Target, a DUF1850 domain-containing protein from Betaproteobacteria: MLCLASGGAKAVLAIASFTLAWQHSVEKIRWEESYRVEAGALVLEEARVQGSGAGIEPPLASVLKDGFWRWQPRQAMPELLLTRSEFTPDYQFCTRDRCQPLAEIVPPAAAVTRLWACDKNMQAN

Starting design, a 65-residue minibinder: NWVEEVFEEAYEEALEAISDLSKLSRIVNRVMRRFSKQLEEMTKGAKAKFADQLKERVRERLRSR

Computed backbone of the complex, before any changes:
């Protein structure tokens, strides 16, 4: 399961994968990160960015396809710490069926929102 | 939270270094490199978001002068 927490706001989703998407505020460059939910870890399977110029360069092994630079980190992490603020647009949270603003799932009650793989018991640590 | 603390430090450094908004991206990129060790656990996408937020916060602060 996926657990999400921001301050006192919490959510639990019974999903095995998701995509985080966002745009840079000025350049309107879209970023996407697709994750798998595994026991004890979130795995970043693919990262995508439109063009170049977002201030962080794609890896040398990245491939340009469909207007996005793409690479597959396959990086397992125990948690994601997402910075959310009023100065930039919020994340979009996408599943197989649809995308919605992350605020509709967990409002940004604190500056940092934590995502992690949790068991059926929804303890937000 | 450690991410929040790093952000505030990076913001103060960028604000002290900036002389005009035409240099905002250059200053923020330099600050991001200075804090690269502290941010090393973040994904490239997360670092890009962090940098974008930093730029916008500096820009907003200078407008309020």
């Amino acid at each position: 399961m996926l657990c999400l927490a921001s301050g006192g706001a919490k959510a639990v989703l019974a999903i095995a994968s998701f995509t985080l998407a966002w745009q840079h505020s000025v350049e309107k460059i879209r970023w996407e990160e697709s994750y798998r939910v595994e026991a004890g870890a979130l795995v970043l399977e693919e990262a995508r960015v439109q063009g170049s110029g977002a201030g962080i360069e794609p890896p040398l092994a990245s491939v340009l396809k469909d207007g996005f630079w793409r690479w597959q980190p396959r990086q397992a992490m125990p948690e994601l710490l997402l910075t959310r603020s009023e100065f930039t647009p919020d994340y979009q949270f996408c599943t197989r069926d649809r995308c919605q603003p992350l605020a509709e799932i967990v409002p940004p009650a604190a500056a940092v929102t934590r995502l992690w793989a949790c068991d059926k018991n929804m303890q937000a640590n | 939270n450690w991410v929040e603390e790093v952000f505030e430090e990076a913001y103060e450094e960028a604000l002290e270094a900036i002389s005009d908004l035409s240099k905002l991206s250059r200053i923020v990129n330099r600050v991001m490199r200075r804090f690269s060790k502290q941010l090393e656990e973040m994904t490239k996408g997360a670092k890009a978001k962090f940098a974008d937020q930093l730029k916008e916060r500096v820009r907003e602060r200078l407008r309020s002068r």

The target site combined strand residues, including Trp22, His24, Trp31, Glu33, Leu81 and Thr83, with loops carrying Ser25 to Glu27 and Phe87 to Tyr91. The binder approached mainly through helix 3 and the preceding loop, with some contact from its N-terminus. All structures and outcomes here came from prediction rather than experiment. Every mutation was in the binder, and each step was built on and compared with the best design so far.

## Step 1: position 57

p.Arg57Ile left predicted binding essentially unchanged. Both side chains lay against target Phe87, suggesting that this helix 3 contact needed no positive charge. Arginine stayed.

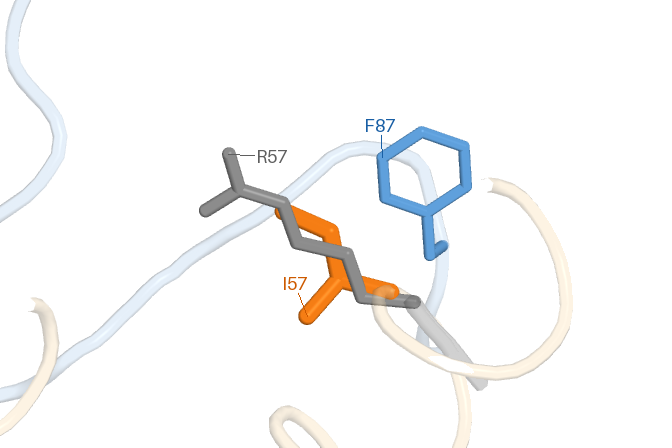
p.Arg57Ile beside target Phe87, with the old side chain gray, the new one orange and target residues blue. In every panel, a dashed line is a polar contact in that particular model; the discussion ignores those that don't recur across predictions.

## Step 2: positions 49 and 56

Together, p.Lys49Leu and p.Glu56Leu were expected to reduce affinity. In helix 3, Lys49 had touched target Trp22 and Tyr91 and hydrogen-bonded to Thr88 and the Pro89 backbone, while Glu56 had bonded to target Ser25. Leucine side chains cannot form such bonds, but the variant had no reliable placement to confirm that explanation. Both were dropped.

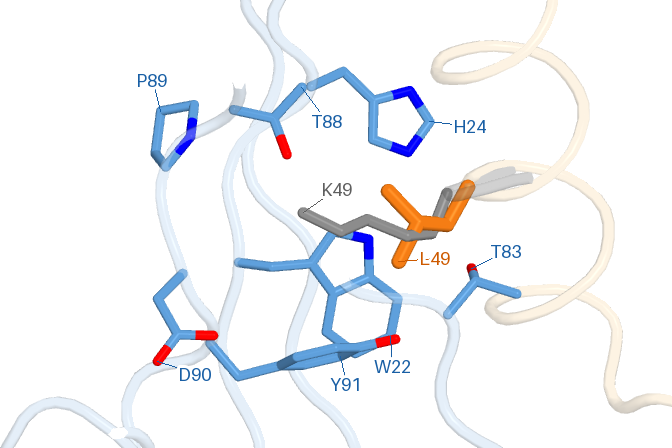
p.Lys49Leu with target Trp22, His24, Thr88, Pro89 and Tyr91.

## Step 3: positions 4 and 49

p.Glu4Leu with p.Lys49Gln was computed to be neutral. Leu4, in helix 1, added target Val112 to its Ala111 contact. Gln49 exchanged lysine's hydrogen bonds for bonding to target Trp22, and binder Lys55 gained a salt bridge with target Glu27. Gains and losses may have balanced; neither mutation was kept.

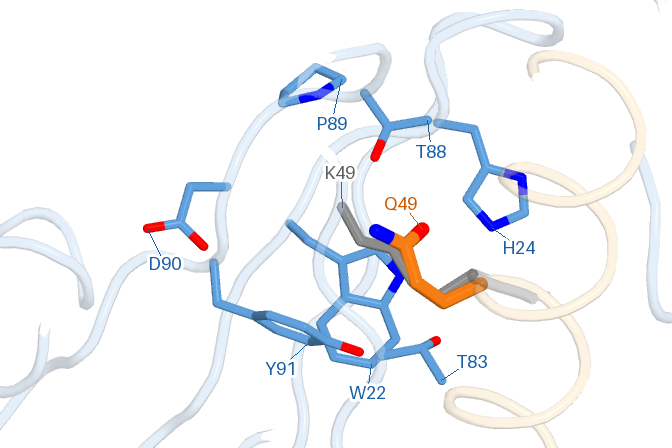
p.Lys49Gln with target Trp22, His24, Thr88, Pro89 and Tyr91.

## Step 4: positions 4 and 43

With p.Glu4Asp and p.Thr43His, computed binding went down, and the binder's position became uncertain. Glu4 had touched target Ala111; loop residue Thr43 had hydrogen-bonded to target Glu33 beside Leu44 and Met77. A histidine ring might have crowded that spot, though its effect was not isolated. The pair was discarded.

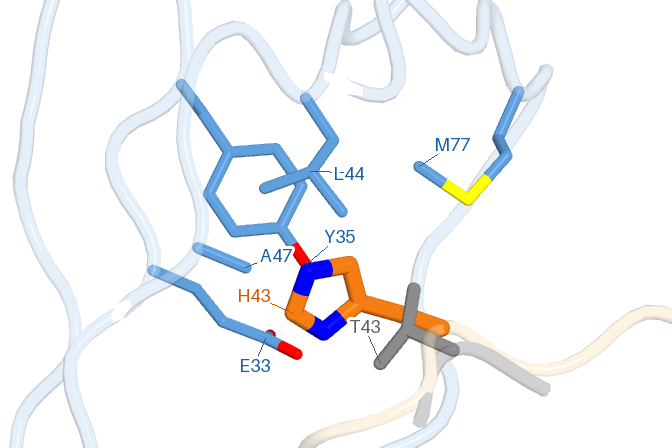
p.Thr43His, laid onto the earlier design's pose, with target Glu33, Tyr35, Leu44 and Met77.

## Step 5: position 25

p.Ser25Arg was predicted to boost binding and was carried forward. This helix 2 serine had no consistent target contact, and arginine only grazed target Gly55, too little to explain the gain. Elsewhere, binder Phe50 reached target Thr83 and binder Gln53 reached Arg84, while the N-terminus left Leu81, so the benefit may have been indirect.

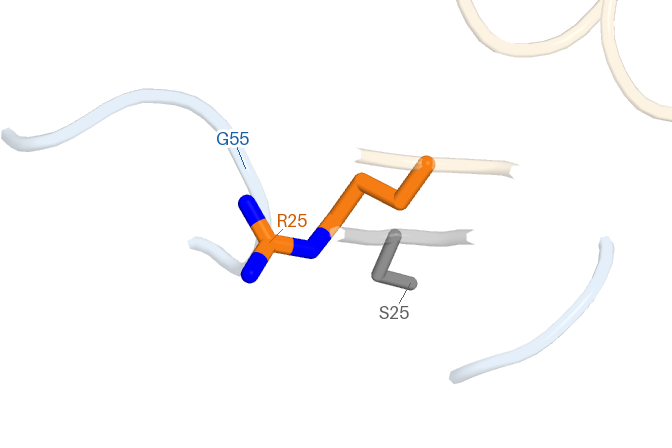
p.Ser25Arg near target Gly55.

## Step 6: positions 53 and 60

p.Gln53Ile plus p.Glu60Met made the design far less likely to bind, by the model. In helix 3, Gln53 had hydrogen-bonded to the side chain and backbone of target Thr83, and Glu60 had rested against target Phe87. Losing the amide was a plausible cause, but the mutations were not separated and no dependable pose emerged. Both were rejected.

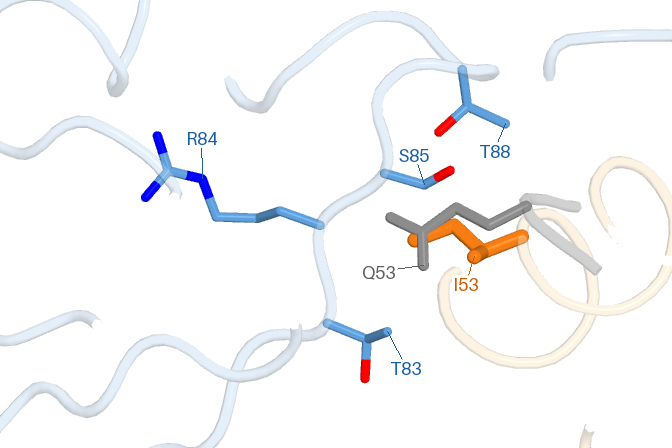
p.Gln53Ile with target Thr83, Arg84, Ser85 and Thr88.

## Step 7: positions 41 and 60

p.Glu41Gly and p.Glu60Asp were jointly expected to enhance affinity, and both were retained. Glu41 had made no lasting contact, whereas Gly41 formed a backbone-to-backbone hydrogen bond with target Leu81, which binder Met42 now also touched. Asp60 preserved the contact with target Phe87. Glycine's conformational freedom may have let the loop meet the target strand.

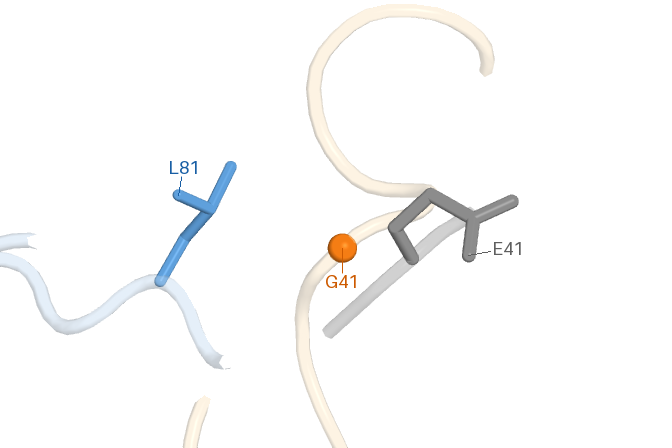
p.Glu41Gly beside target Leu81.

## Step 8: position 41

p.Gly41Ala was computed to be strongly unfavorable. The backbone bond to target Leu81 disappeared, as did binder Met42's contact there, and alanine merely brushed target Gln75. This single mutation suggested that even a methyl group disrupted the loop's fit. Glycine stayed.

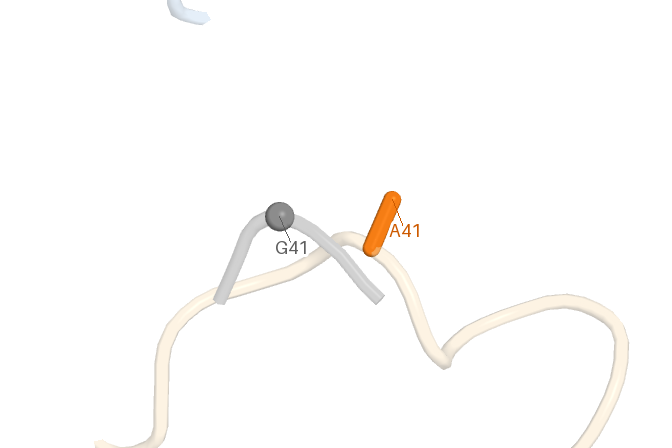
p.Gly41Ala, with the old binder laid onto the new pose and no target residue close enough to draw.

## Step 9: positions 50 and 57

After p.Phe50Tyr and p.Arg57Gln, computed binding held steady. Tyr50, in helix 3, still met target Thr83, with no new bond from its hydroxyl, and Gln57 still met target Phe87. Neither was adopted.

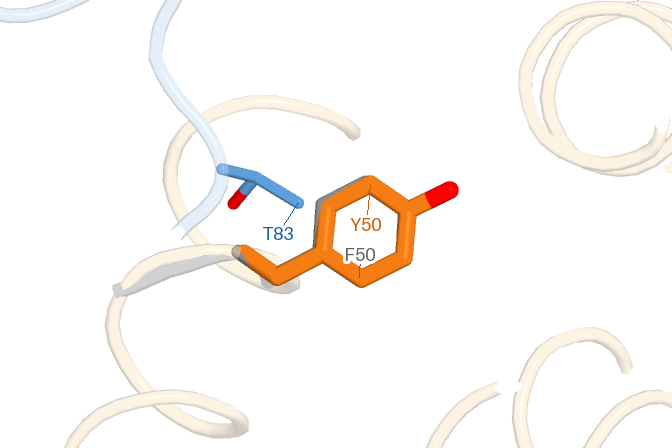
p.Phe50Tyr beside target Thr83.

## Step 10: positions 50 and 60

Combining p.Phe50Tyr with p.Asp60Gly was predicted to diminish binding sharply. Tyr50 kept its contact with target Thr83, but Gly60 lost target Phe87, and binder Gly41's bond to target Leu81 vanished. Since tyrosine had been tolerated in step 9, suspicion fell on Gly60, which removed a side chain and could have weakened helix 3. Both were dropped.

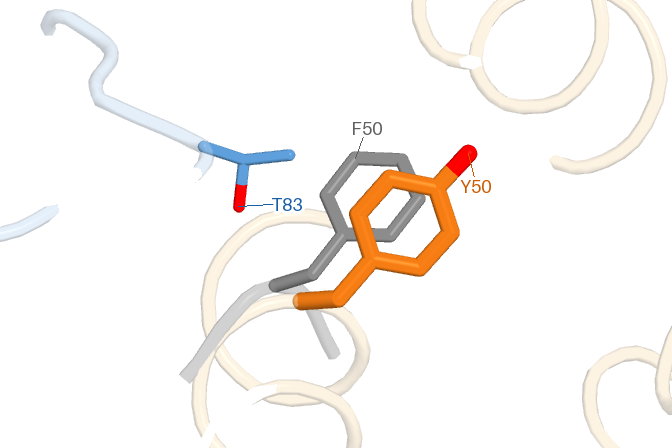
p.Phe50Tyr beside target Thr83.

## Step 11: positions 16 and 55

p.Glu16Asp with p.Lys55Met made binding more likely, by the model, and became the best design so far. Loop position 16 had no regular target contact before or after. In helix 3, Met55 settled against target Val26, where lysine had made no steady contact, and binder Asp52 gained a hydrogen bond to that valine's backbone. The nonpolar pairing was the likelier contributor, though it was not tested alone.

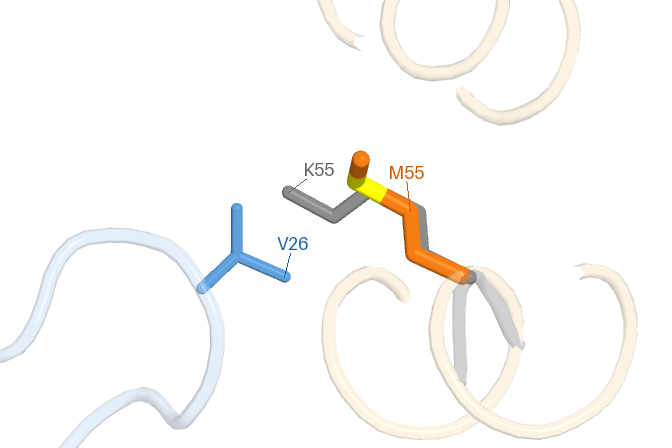
p.Lys55Met beside target Val26.

## Step 12: position 38

p.Gln38Glu made no appreciable difference to expected affinity. This helix 2 position went from no stable contact to a glancing one with target Leu81, apparently too peripheral to matter. Glutamine remained.

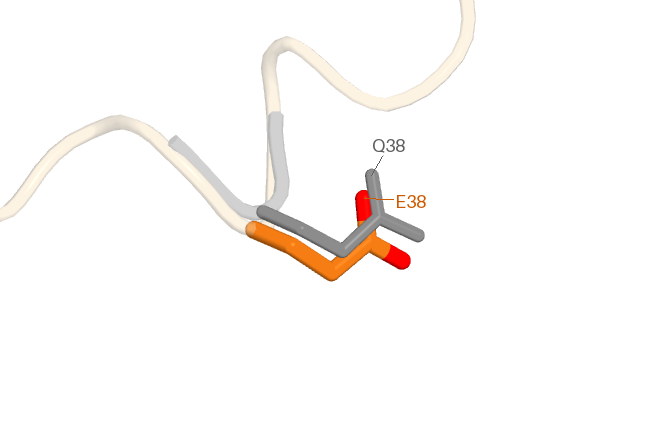
p.Gln38Glu, with no target residue close enough to draw.

## Step 13: position 1

p.Asn1Ser was computed to be neutral and was not kept. Neither polar residue consistently reached the target from the N-terminus.

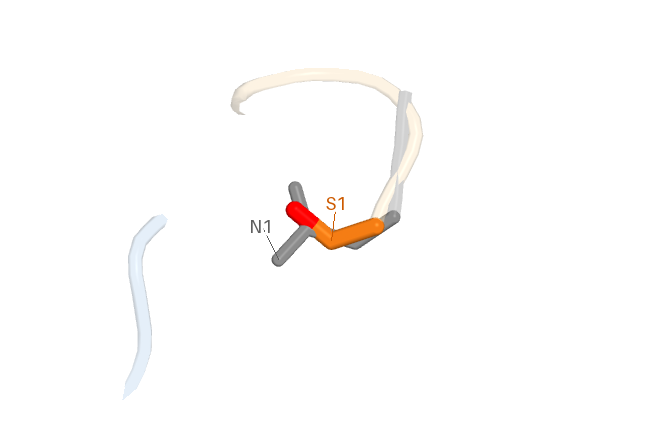
p.Asn1Ser, with no target residue close enough to draw.

## Step 14: position 25

With p.Arg25Ala, predicted binding stayed about level. Arg25 had by now formed a salt bridge with target Glu27, which alanine lost, while binder Ala48 and Asp52 gained contact with target Trp22. The bridge therefore seemed dispensable, although arginine was kept.

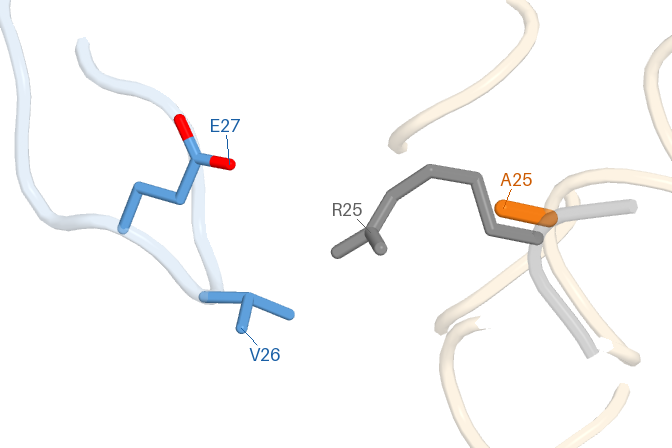
p.Arg25Ala with target Val26 and Glu27.

## Step 15: position 49

p.Lys49Thr was expected to reduce affinity and was rejected. Threonine hydrogen-bonded to target Trp22 and His24 and still touched Tyr91, but lost the bonds to Thr88 and Pro89. Glutamine had lost those too without an overall penalty in step 3, so threonine's short, branched shape, less suited to a helix, may also have mattered.

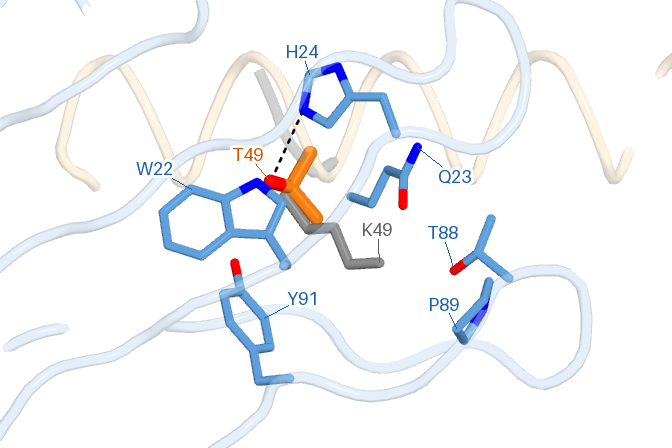
p.Lys49Thr with target Trp22, His24, Thr88, Pro89 and Tyr91.

## Step 16: positions 38 and 56

p.Gln38Glu with p.Glu56Met left the design about as likely to bind, by the model. Glu38 again skimmed target Leu81. Met56 kept glutamate's contacts with target Ser25, Phe87 and Thr88 and added Val26, suggesting that the charge was unnecessary. Neither was carried forward.

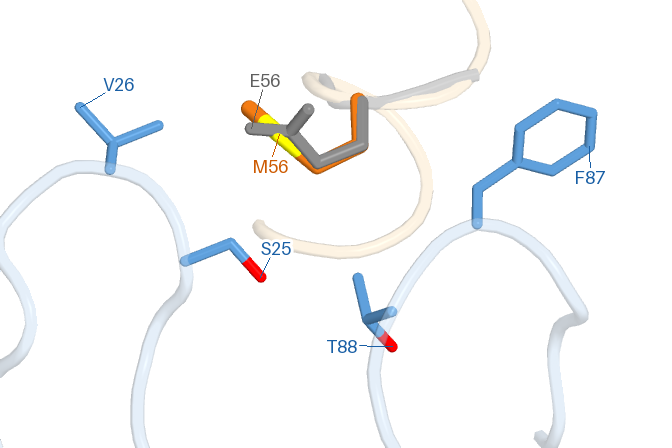
p.Glu56Met with target Ser25, Val26, Phe87 and Thr88.

## Step 17: position 49

For p.Lys49Tyr, computed binding was much the same. Tyrosine lay among target Trp22, His24 and Tyr91 and preserved the hydrogen bonds to Thr88 and the Pro89 backbone. Reach and a polar tip thus appeared to matter more than charge. Lysine stayed.

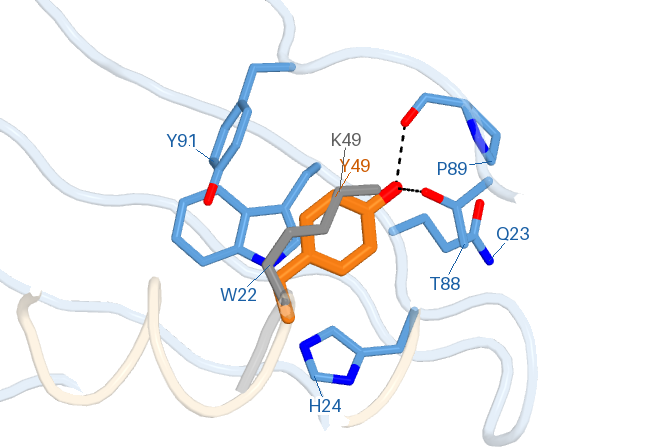
p.Lys49Tyr with target Trp22, His24, Thr88, Pro89 and Tyr91.

## Step 18: positions 25 and 50

p.Arg25Phe with p.Phe50Leu was computed to be unfavorable and was discarded. Phe25 lost the salt bridge to target Glu27, Leu50 still touched target Thr83, and binder Asp52 lost its bond to target Val26. The alanine variant had tolerated both losses, so the contacts did not explain the decline.

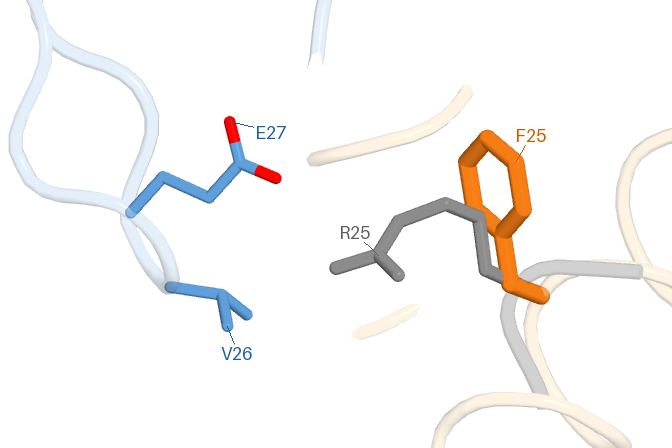
p.Arg25Phe with target Val26 and Glu27.

## The resulting design

The best design overall came from step 11: NWVEEVFEEAYEEALDAISDLSKLRRIVNRVMRRFSKQLEGMTKGAKAKFADQLMERVRDRLRSR

It carried p.Glu16Asp, p.Ser25Arg, p.Glu41Gly, p.Lys55Met and p.Glu60Asp, had a confidently modelled interface, and was predicted to bind far better than the start.

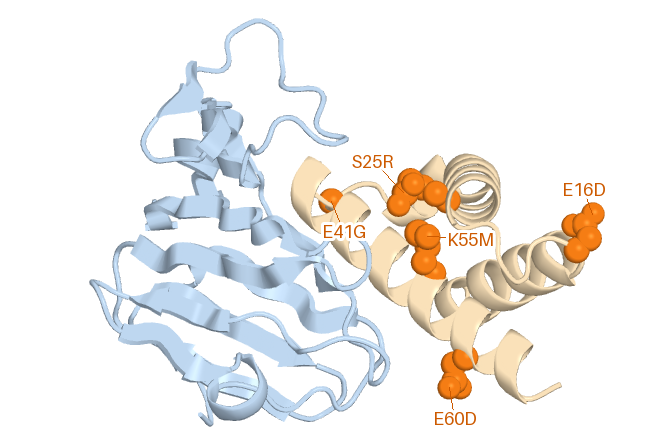
The final complex, with the target pale blue, the binder pale orange and side chains differing from the start as orange spheres.

## What the predictions favored

In the binder loop, the predictions favored glycine at 41, bonded to the backbone of target Leu81, and Thr43 against target Glu33. In helix 3, they favored a long, polar-tipped side chain at 49, such as lysine or tyrosine, reaching past target Trp22 to Thr88. Asp52 bonding to the backbone of target Ser25 and Val26, Gln53 bonding to target Thr83, and nonpolar Met55 against target Val26 completed the main contacts.

Around target Phe87, binder positions 56 and 57 accepted charged or nonpolar side chains, and the best design had aspartate at 60. Arginine at binder position 25 was favored over serine, though alanine later served about as well.

The clearest substitutions to avoid were alanine at 41 and threonine at 49. Leucines at 49 and 56, histidine at 43, isoleucine at 53, glycine at 60, and Phe25 with Leu50 also accompanied weaker predicted binding, but only in paired mutations, leaving their individual effects uncertain.